Our target is CutB, the medium chain of glyceraldehyde dehydrogenase from Sulfolobus acidocaldarius: MYPPEFSYVRAESLQEALKFLEGNDNTRPLAGGQSLIPMLKLRVLSPDYILDINRLNELNYVKTSLNGVSIGALTRYHDILSNDIVKSKVPLMHHATRTIGDMQVRNMGTIGGAISNADPASDMPVVLTALNATIILSSASGSRSVKALDFFKGPFTTDTNKGELVTQIEVPVLDGYKTVYKKVVRRAGDYALASVALAIKLKGNEIEDIKLAYGGVHDKPFRAMEVEKNVIGKKLNDDLVKDIASKVSSQINPPSDHRGSSWYRREVVKVLTMKAFKEVA

We approach it with this nanobody: QVQLVESGGGVVQPGRSLRLSCAASGFTFSEYFMGWYRQAPGKQRELVAYIYSRGGSTYYADSVKGRFTISRDNSKNTMYLQMNSLKPEDTAVYYCARGNWSSPRWFDYWGQGTQVTVSS

Structure prediction before any mutation:
Amino acid sequence: MYPPEFSYVRAESLQEALKFLEGNDNTRPLAGGQSLIPMLKLRVLSPDYILDINRLNELNYVKTSLNGVSIGALTRYHDILSNDIVKSKVPLMHHATRTIGDMQVRNMGTIGGAISNADPASDMPVVLTALNATIILSSASGSRSVKALDFFKGPFTTDTNKGELVTQIEVPVLDGYKTVYKKVVRRAGDYALASVALAIKLKGNEIEDIKLAYGGVHDKPFRAMEVEKNVIGKKLNDDLVKDIASKVSSQINPPSDHRGSSWYRREVVKVLTMKAFKEVA
Amino acid sequence: QVQLVESGGGVVQPGRSLRLSCAASGFTFSEYFMGWYRQAPGKQRELVAYIYSRGGSTYYADSVKGRFTISRDNSKNTMYLQMNSLKPEDTAVYYCARGNWSSPRWFDYWGQGTQVTVSS
């Protein structure tokens, strides 16, 4: 397999990176990993330039903010997993990060790289969609924010415009919520067949609020908003959970491939949903 | 057996249009995302566009965005690529490909290709 034809450029500052993106179309930022990325994924997208931003240490941080937690786009999974702010204030993200690959993958992967890649089976996009996190896109001319629900546009496709770079993720703190992240893989290290992120706030056994998102079973992270609205105020019980699982299974659009059929993935979603609710009940 | 058969290629002048078709058989077409690749002389294959299963999201390479439109008719097991405002740079063999989410290249079966030549 021959490597794709592209030029490799390394930025030493955010200003340099943003100027390069402004001046050079068909450029893919490289975040995370060694300075080498899997060439197979590059061949699918066929960029003219790979812009290595891994030296931008000003994008590596986790800090509290007025309304949540701010995470720099180059923050490594390992650092997210070991961060006390994330563990205490955003346990959904902590739990999901624990499921990401092995130790070496977590040491090299970044949150910004994961969400910019937007792999339908990736864990972090599902978490951010469940939280409806705010994604900050910077360009040479300024910055804008986009909610996760609007950011992921399809397989490997995001709301990023020419000249823009993901620089920060802001996640809300969900006080009083129980959270769970679960996924099914065919074998350890394989892509997820399906995943679920659940955050639920209960008053007694009544659902006060709920956030329910799925990965690997739609063209982008699927937020089950219709189901969420319909269950507010209801008693959490086995019959309701079965109904939720059935409705979500009918609303997703899972693909078929050699790892699993569309039908099989719908069945996996039902089981994952029931298991997720059982853990929070 | 999976089969993908492209048609609709030809020789056209710059600025004109062509419509490529990909007839699919041997699998449940509606459950798979599908794509178009092209390979110009002396170059590697590049992804031109893809369309998600059941008519979901689409993707276009920057070089064709705004000029090309991918579509599918699941009742006819056929994918299409409408190519408008053709340029000499679009000259290539165009391949239909069946999506495979788990494949390293995202596609597991390929057609034989159809030639598109844009020249005055």
């Amino acid at each position: 397999m021959y490597p794709p034809e592209f030029s490799y450029v390394r930025a030493e500052s955010l200003q340099e990176a943003l100027k390069f993106l402004e001046g050079n179309d068909n450029t893919r930022p490289l975040a995370g990993g060694q300075s080498l990325i899997p060439m197979l994924k590059l061949r699918v997208l066929s960029p003219d330039y790979i812009l290595d931003i891994n030296r931008l240490n000003e994008l590596n941080y986790v800090k509290t903010s007025l309304n949540g937690v701010s995470i720099g786009a180059l923050t490594r999974y390992h650092d997210i997993l070991s961060n006390d702010i994330v563990k205490s204030k955003v346990p959904l993200m902590h739990h999901a990060t624990r499921t990401i690959g092995d130790m070496q993958v977590r040491n090299m992967g970044t949150i910004g790289g994961a969400i910019s890649n937007a792999d339908p089976a990736s864990d972090m996009p599902v978490v951010l969609t469940a939280l409806n996190a705010t994604i900050i896109l910077s360009s040479a001319s300024g910055s804008r924010s986009v909610k996760a629900l609007d950011f992921f546009k399809g397989p490997f496709t995001t709301d990023t415009n020419k000249g823009e770079l993901v620089t920060q993720i802001e996640v809300p703190v969900l006080d009083g919520y129980k959270t769970v992240y679960k996924k099914v893989v065919r074998r350890a290290g394989d892509y997820a067949l399906a995943s679920v992120a659940l955050a639920i706030k209960l008053k007694g056994n009544e659902i006060e609020d709920i956030k329910l998102a799925y990965g690997g079973v739609h063209d982008k992270p699927f937020r089950a908003m219709e189901v969420e609205k319909n269950v507010i105020g209801k008693k959490l019980n086995d019959d309701l959970v079965k109904d939720i699982a059935s409705k979500v299974s009918s609303q997703i659009n899972p693909p078929s491939d050699h790892r699993g059929s569309s039908w099989y993935r719908r069945e996996v979603v039902k089981v994952l949903t029931m298991k997720a609710f059982k853990e929070v009940a | 057996q999976v089969q993908l058969v492209e048609s609709g290629g030809g020789v056209v002048q710059p600025g004109r249009s062509l419509r490529l078709s990909c007839a699919a058989s041997g699998f449940t077409f509606s459950e798979y995302f599908m794509g178009w690749y092209r390979q110009a002389p002396g170059k590697q294959r590049e992804l031109v566009a893809y369309i998600y299963s059941r008519g979901g999201s689409t993707y276009y390479a920057d070089s064709v965005k705004g000029r090309f439109t991918i579509s599918r008719d699941n009742s006819k097991n056929t994918m299409y690529l409408q190519m408008n405002s053709l340029k000499p740079e679009d000259t290539a063999v165009y391949y239909c490909a069946r999506g495979n989410w788990s494949s390293p290249r995202w596609f597991d079966y390929w057609g034989q290709g159809t030639q598109v030549t844009v020249s005055s």

The site is mostly loops, including target residues 153–157, 218–219 and 253–259, with a helical patch around Val44. Numbering runs sequentially along each chain, without an antibody scheme. Keep in mind that every structure and binding outcome here is computed, not measured. Each round modifies the best design so far, which we call the template.

## Round 1: positions 50 and 100

We begin with Tyr50→Ile/Asn100→Glu, which is predicted to bind worse than the starting design. In CDR2, Tyr50 hydrogen-bonds to the target's Thr157 and the backbone of Pro155, bonds an isoleucine side chain cannot make. In CDR3, Glu100 keeps a bond to target His258 but brings negative charge near Asp257. Either change could be responsible, and we keep neither.

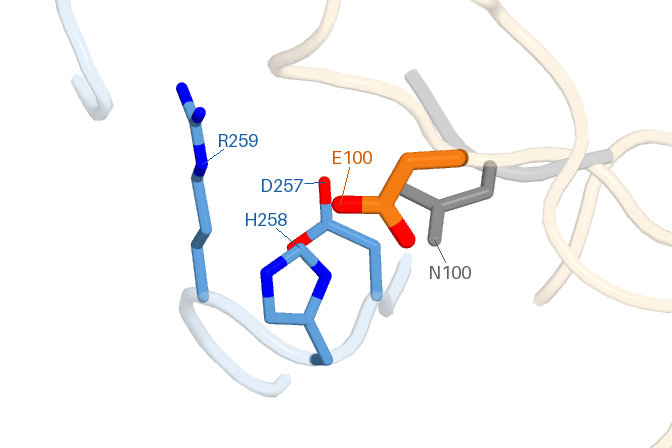
Asn100→Glu beside target Asp257, His258 and Arg259, with the old side chain gray, the new one orange and the target blue. Dashes in these pictures mark polar contacts in a single prediction; the discussion ignores those that don't recur across predictions.

## Round 2: positions 53 and 100

With Ser53→Pro/Asn100→Asp, the nanobody is predicted to bind better, and this becomes the template. Pro53 retains a backbone hydrogen bond to target Asn253 and adds packing against Pro255. Asp100 still bonds to target His258 and now rests against it too. The extra packing may outweigh repulsion from nearby Asp257, though we cannot separate the substitutions.

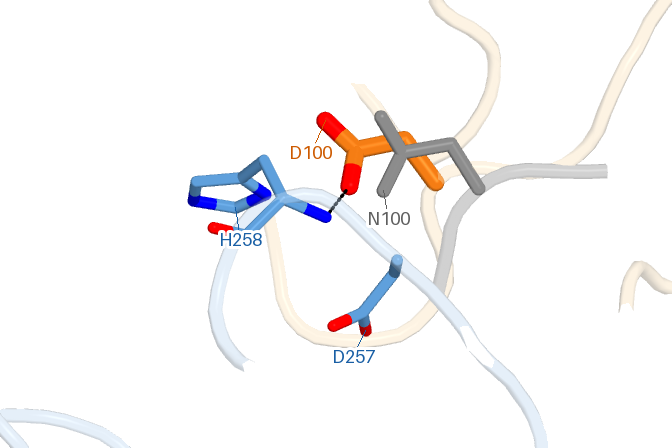
Asn100→Asp with target Asp257 and His258.

## Round 3: positions 31 and 106

Glu31→Ser/Trp106→Phe is predicted to bind far worse. In the template, Glu31 of CDR1 hydrogen-bonds to target Ser256 and lies against Ser262, while Trp106 of CDR3 only grazes target Phe156. Both side chains shrink, but the variant has no reliable placement, so we cannot trace the damage.

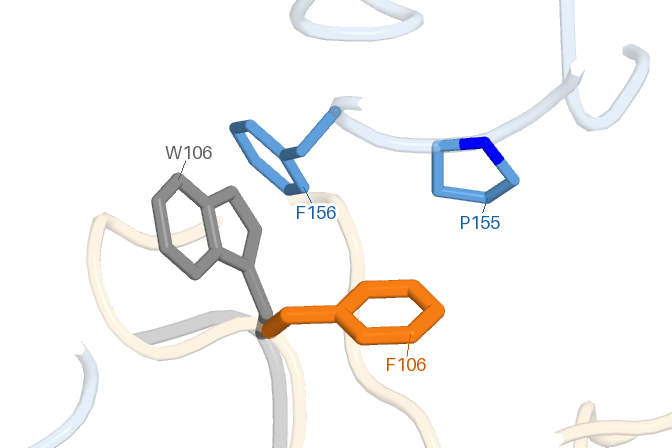
Trp106→Phe near target Pro155 and Phe156, with the old binder overlaid on the new pose.

## Round 4: position 103

Ser103→Thr leaves predicted binding about the same. Either residue only brushes target His258, so the added methyl group seems to find little to do. The template keeps serine.

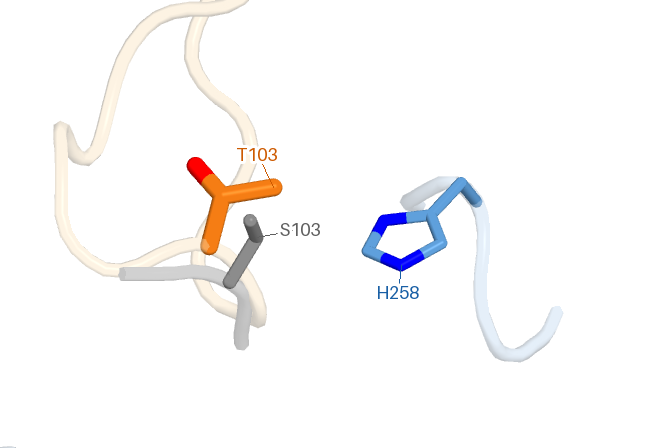
Ser103→Thr beside target His258.

## Round 5: positions 31 and 106

Next comes Glu31→His/Trp106→Met, predicted to bind far worse, with no dependable complex to inspect. As in round 3, we remove both an acid beside target Ser256 and a large aromatic ring beside target Phe156. Which loss matters remains open.

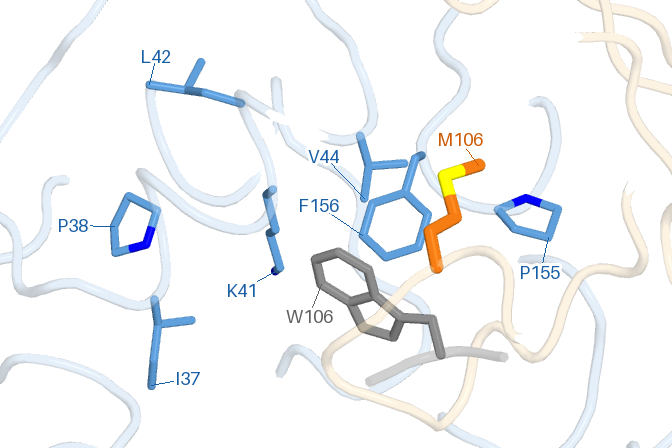
Trp106→Met with target residues including Lys41, Val44 and Phe156.

## Round 6: positions 31 and 105

Glu31→Asp/Arg105→Asp is predicted to bind better, and we carry both forward. The shorter acid at 31 preserves the contacts with target Ser256 and Ser262. In CDR3, Arg105 has no steady partner, whereas Asp105 just reaches target Arg43. Reversing the charge near that arginine plausibly helps, but the contact is marginal and Asp31 may contribute.

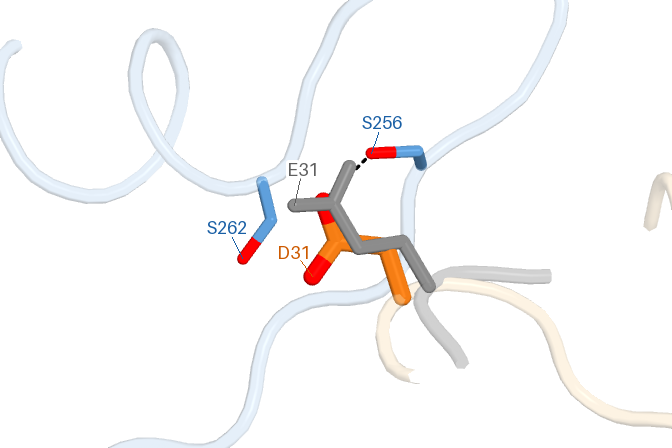
Glu31→Asp with target Ser256 and Ser262.

## Round 7: positions 54 and 105

After Arg54→Gln/Asp105→Arg, the design is predicted to bind far worse, and its position becomes uncertain. The template's Arg54, in CDR2, hydrogen-bonds to target Asn253, Ser262 and the backbone of Pro254. Glutamine may be too short to span these partners, while Arg105 could restore repulsion from target Arg43.

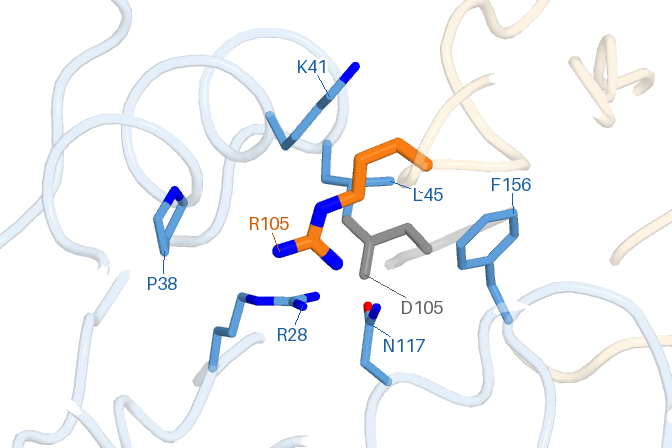
Asp105→Arg with target Pro38, Lys41 and Phe156, the old binder superimposed on the new pose.

## Round 8: positions 52 and 105

The pair Tyr52→His/Asp105→Arg is predicted to bind far worse. Tyr52, in CDR2, nestles against target Pro155, His218, Asp219 and Asn253, bonding to the backbones of the last three. A smaller histidine probably cannot do all that, although we lack a trustworthy structure and the charge at 105 changes too.

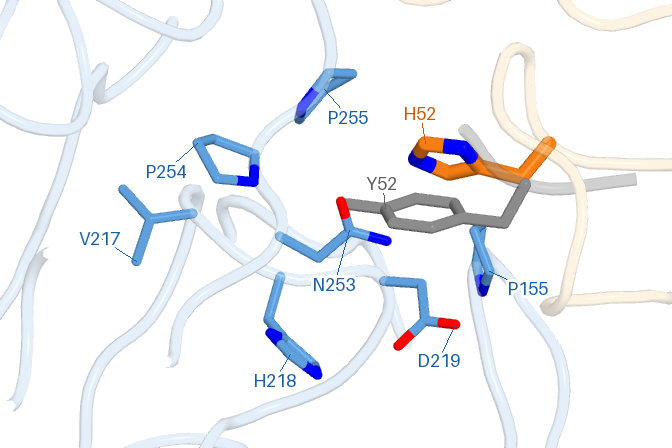
Tyr52→His among target Pro155, His218, Asp219 and Asn253.

## Round 9: position 54

On its own, Arg54→Phe is predicted to bind far worse, leaving no convincing binding mode. The phenyl ring cannot replace arginine's hydrogen bonds to target Asn253, Pro254 and Ser262. Those bonds appear to be worth more than relief from the like charge of target Arg266.

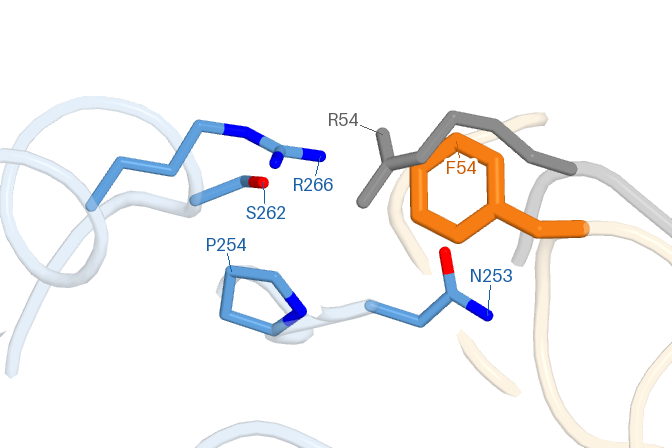
Arg54→Phe with target Asn253, Pro254, Ser262 and Arg266.

## Round 10: positions 50, 54 and 57

Now take Tyr50→Phe/Arg54→Phe/Ser57→Leu, which is predicted to bind far worse and cannot be placed reliably. It removes the hydroxyls that bond Tyr50 to target Pro155 and Ser57 to target Asp219. Since Phe54 alone causes a large drop, we learn little about its companions.

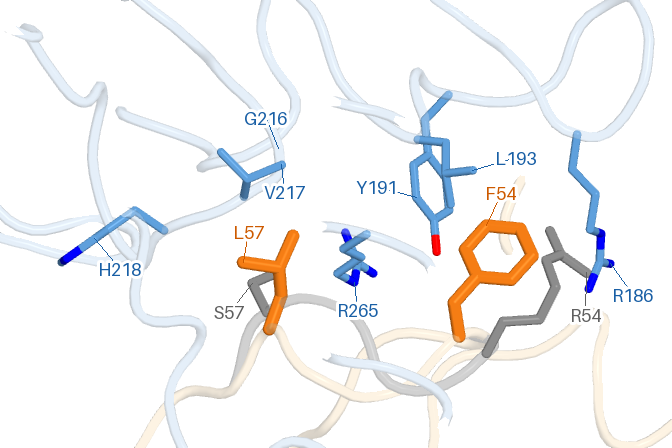
Arg54→Phe/Ser57→Leu near target Tyr191, Val217 and His218, with the old binder overlaid on the new pose.

## Round 11: positions 100 and 105

Asp100→Ser/Asp105→Arg is predicted to bind far worse, again without a credible complex. Serine may give up Asp100's packing against target Asp257 and His258. Arg105 features in several poor variants, yet earlier templates tolerate it, so we cannot blame it alone. The round 6 template stands.

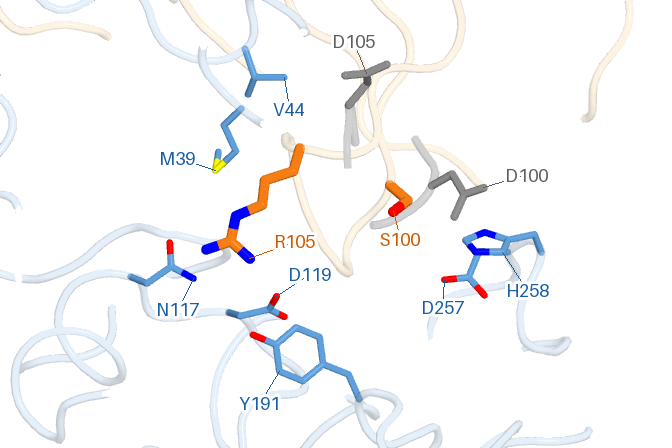
Asp100→Ser/Asp105→Arg with target residues including Val44, Asp257 and His258.

## Round 12: positions 50, 102 and 103

Combining Tyr50→Trp/Ser102→Ala/Ser103→Leu gives a design predicted to bind better, our new template. Trp50 stays against target Pro155 without tyrosine's hydrogen bond. Ala102 likewise gives up a bond to target Asp257 but still touches Arg259. Leu103 packs against target His258, which serine hardly reaches. Nonpolar contact seems to repay the lost bonds, though the credit belongs to the set.

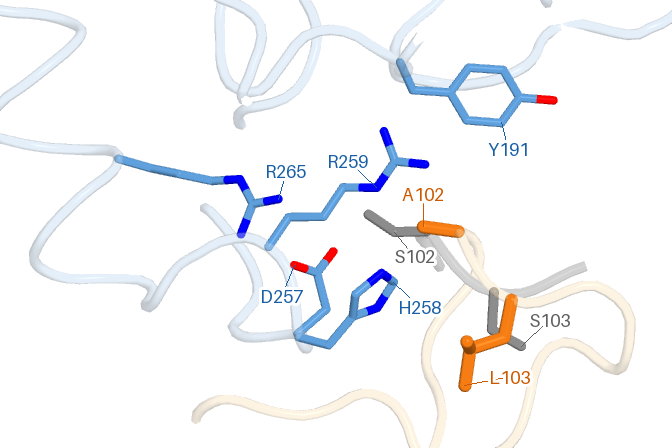
Ser102→Ala/Ser103→Leu beside target Asp257, His258 and Arg259.

## Round 13: position 104

With Pro104→Tyr, the nanobody is predicted to bind worse. Proline sits against target Leu40, while tyrosine meets Pro38 instead. Other contacts shift too, with binder Trp101 leaving target Pro155. Proline's rigid ring may help shape CDR3, and we retain it.

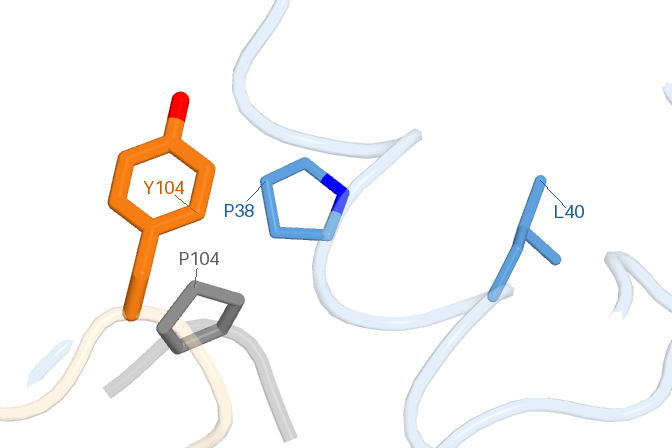
Pro104→Tyr with target Pro38 and Leu40.

## Round 14: position 101

Trp101→Phe is predicted to bind slightly better and joins the template. Both rings lie against target Pro155 and Phe156, so the smaller one appears sufficient here in CDR3. The contacts do not explain the small gain.

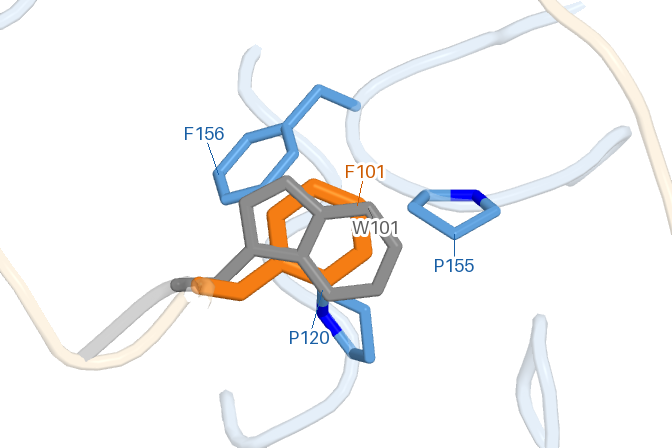
Trp101→Phe with target Pro120, Pro155 and Phe156.

## Round 15: positions 50 and 52

For Trp50→Leu/Tyr52→His, the prediction is far worse binding, with no reliable arrangement of the chains. Both residues covering target Pro155 shrink, and Tyr52's bonding hydroxyl disappears. His52 is a suspect, as in round 8, but is never tested alone. The template stays.

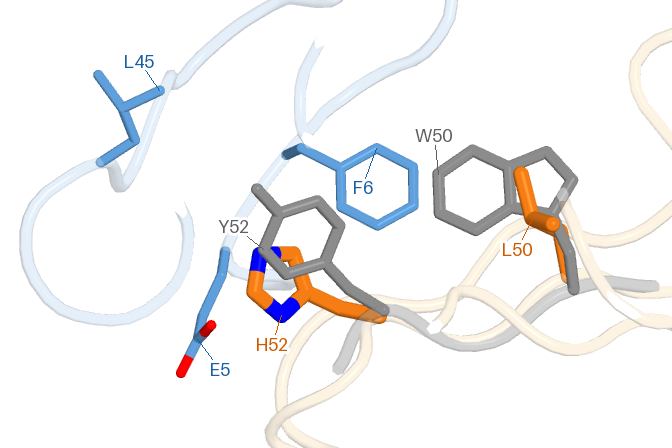
Trp50→Leu/Tyr52→His near target Glu5, Phe6 and Leu45, the old binder superimposed on the new pose.

## What this target wants

The best design comes from round 14 and is predicted to bind far better than the start: QVQLVESGGGVVQPGRSLRLSCAASGFTFSDYFMGWYRQAPGKQRELVAWIYPRGGSTYYADSVKGRFTISRDNSKNTMYLQMNSLKPEDTAVYYCARGDFALPDWFDYWGQGTQVTVSS

It carries Glu31→Asp/Tyr50→Trp/Ser53→Pro/Asn100→Asp/Trp101→Phe/Ser102→Ala/Ser103→Leu/Arg105→Asp.

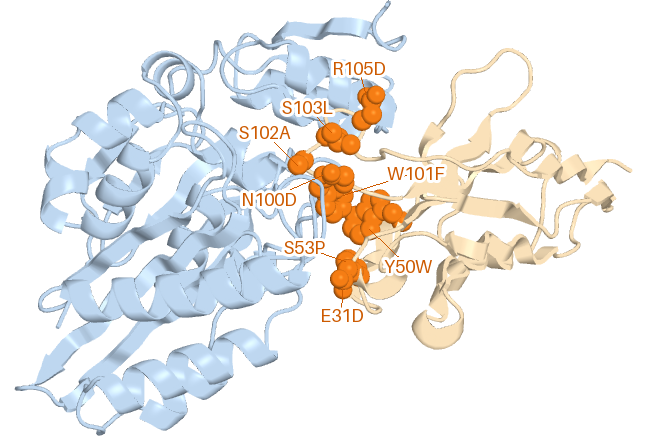
The final complex, with the target pale blue, the binder pale orange and side chains that differ from the start as orange spheres.

The predictions favor aromatic rings at binder positions 50, 52 and 101, gathered around target Pro155. Alongside them runs a hydrogen-bond network: Tyr52 and Ser57 engage the target's 218–219 loop, while Arg54 and an acid at 31 hold its stretch from Asn253 to Ser262, where Pro53 also packs.

In CDR3, they favor Asp100, a small Ala102 and a nonpolar Leu103 along target residues 257–259, with Pro104, an acidic Asp105 and Trp106 facing the helical patch. Many of these preferences rest on combined substitutions.

The clearest things to avoid are phenylalanine at 54 and tyrosine at 104, each tested alone. More tentatively, the predictions discourage histidine at 52, a return to arginine at 105, and losing the acid at 31 together with Trp106.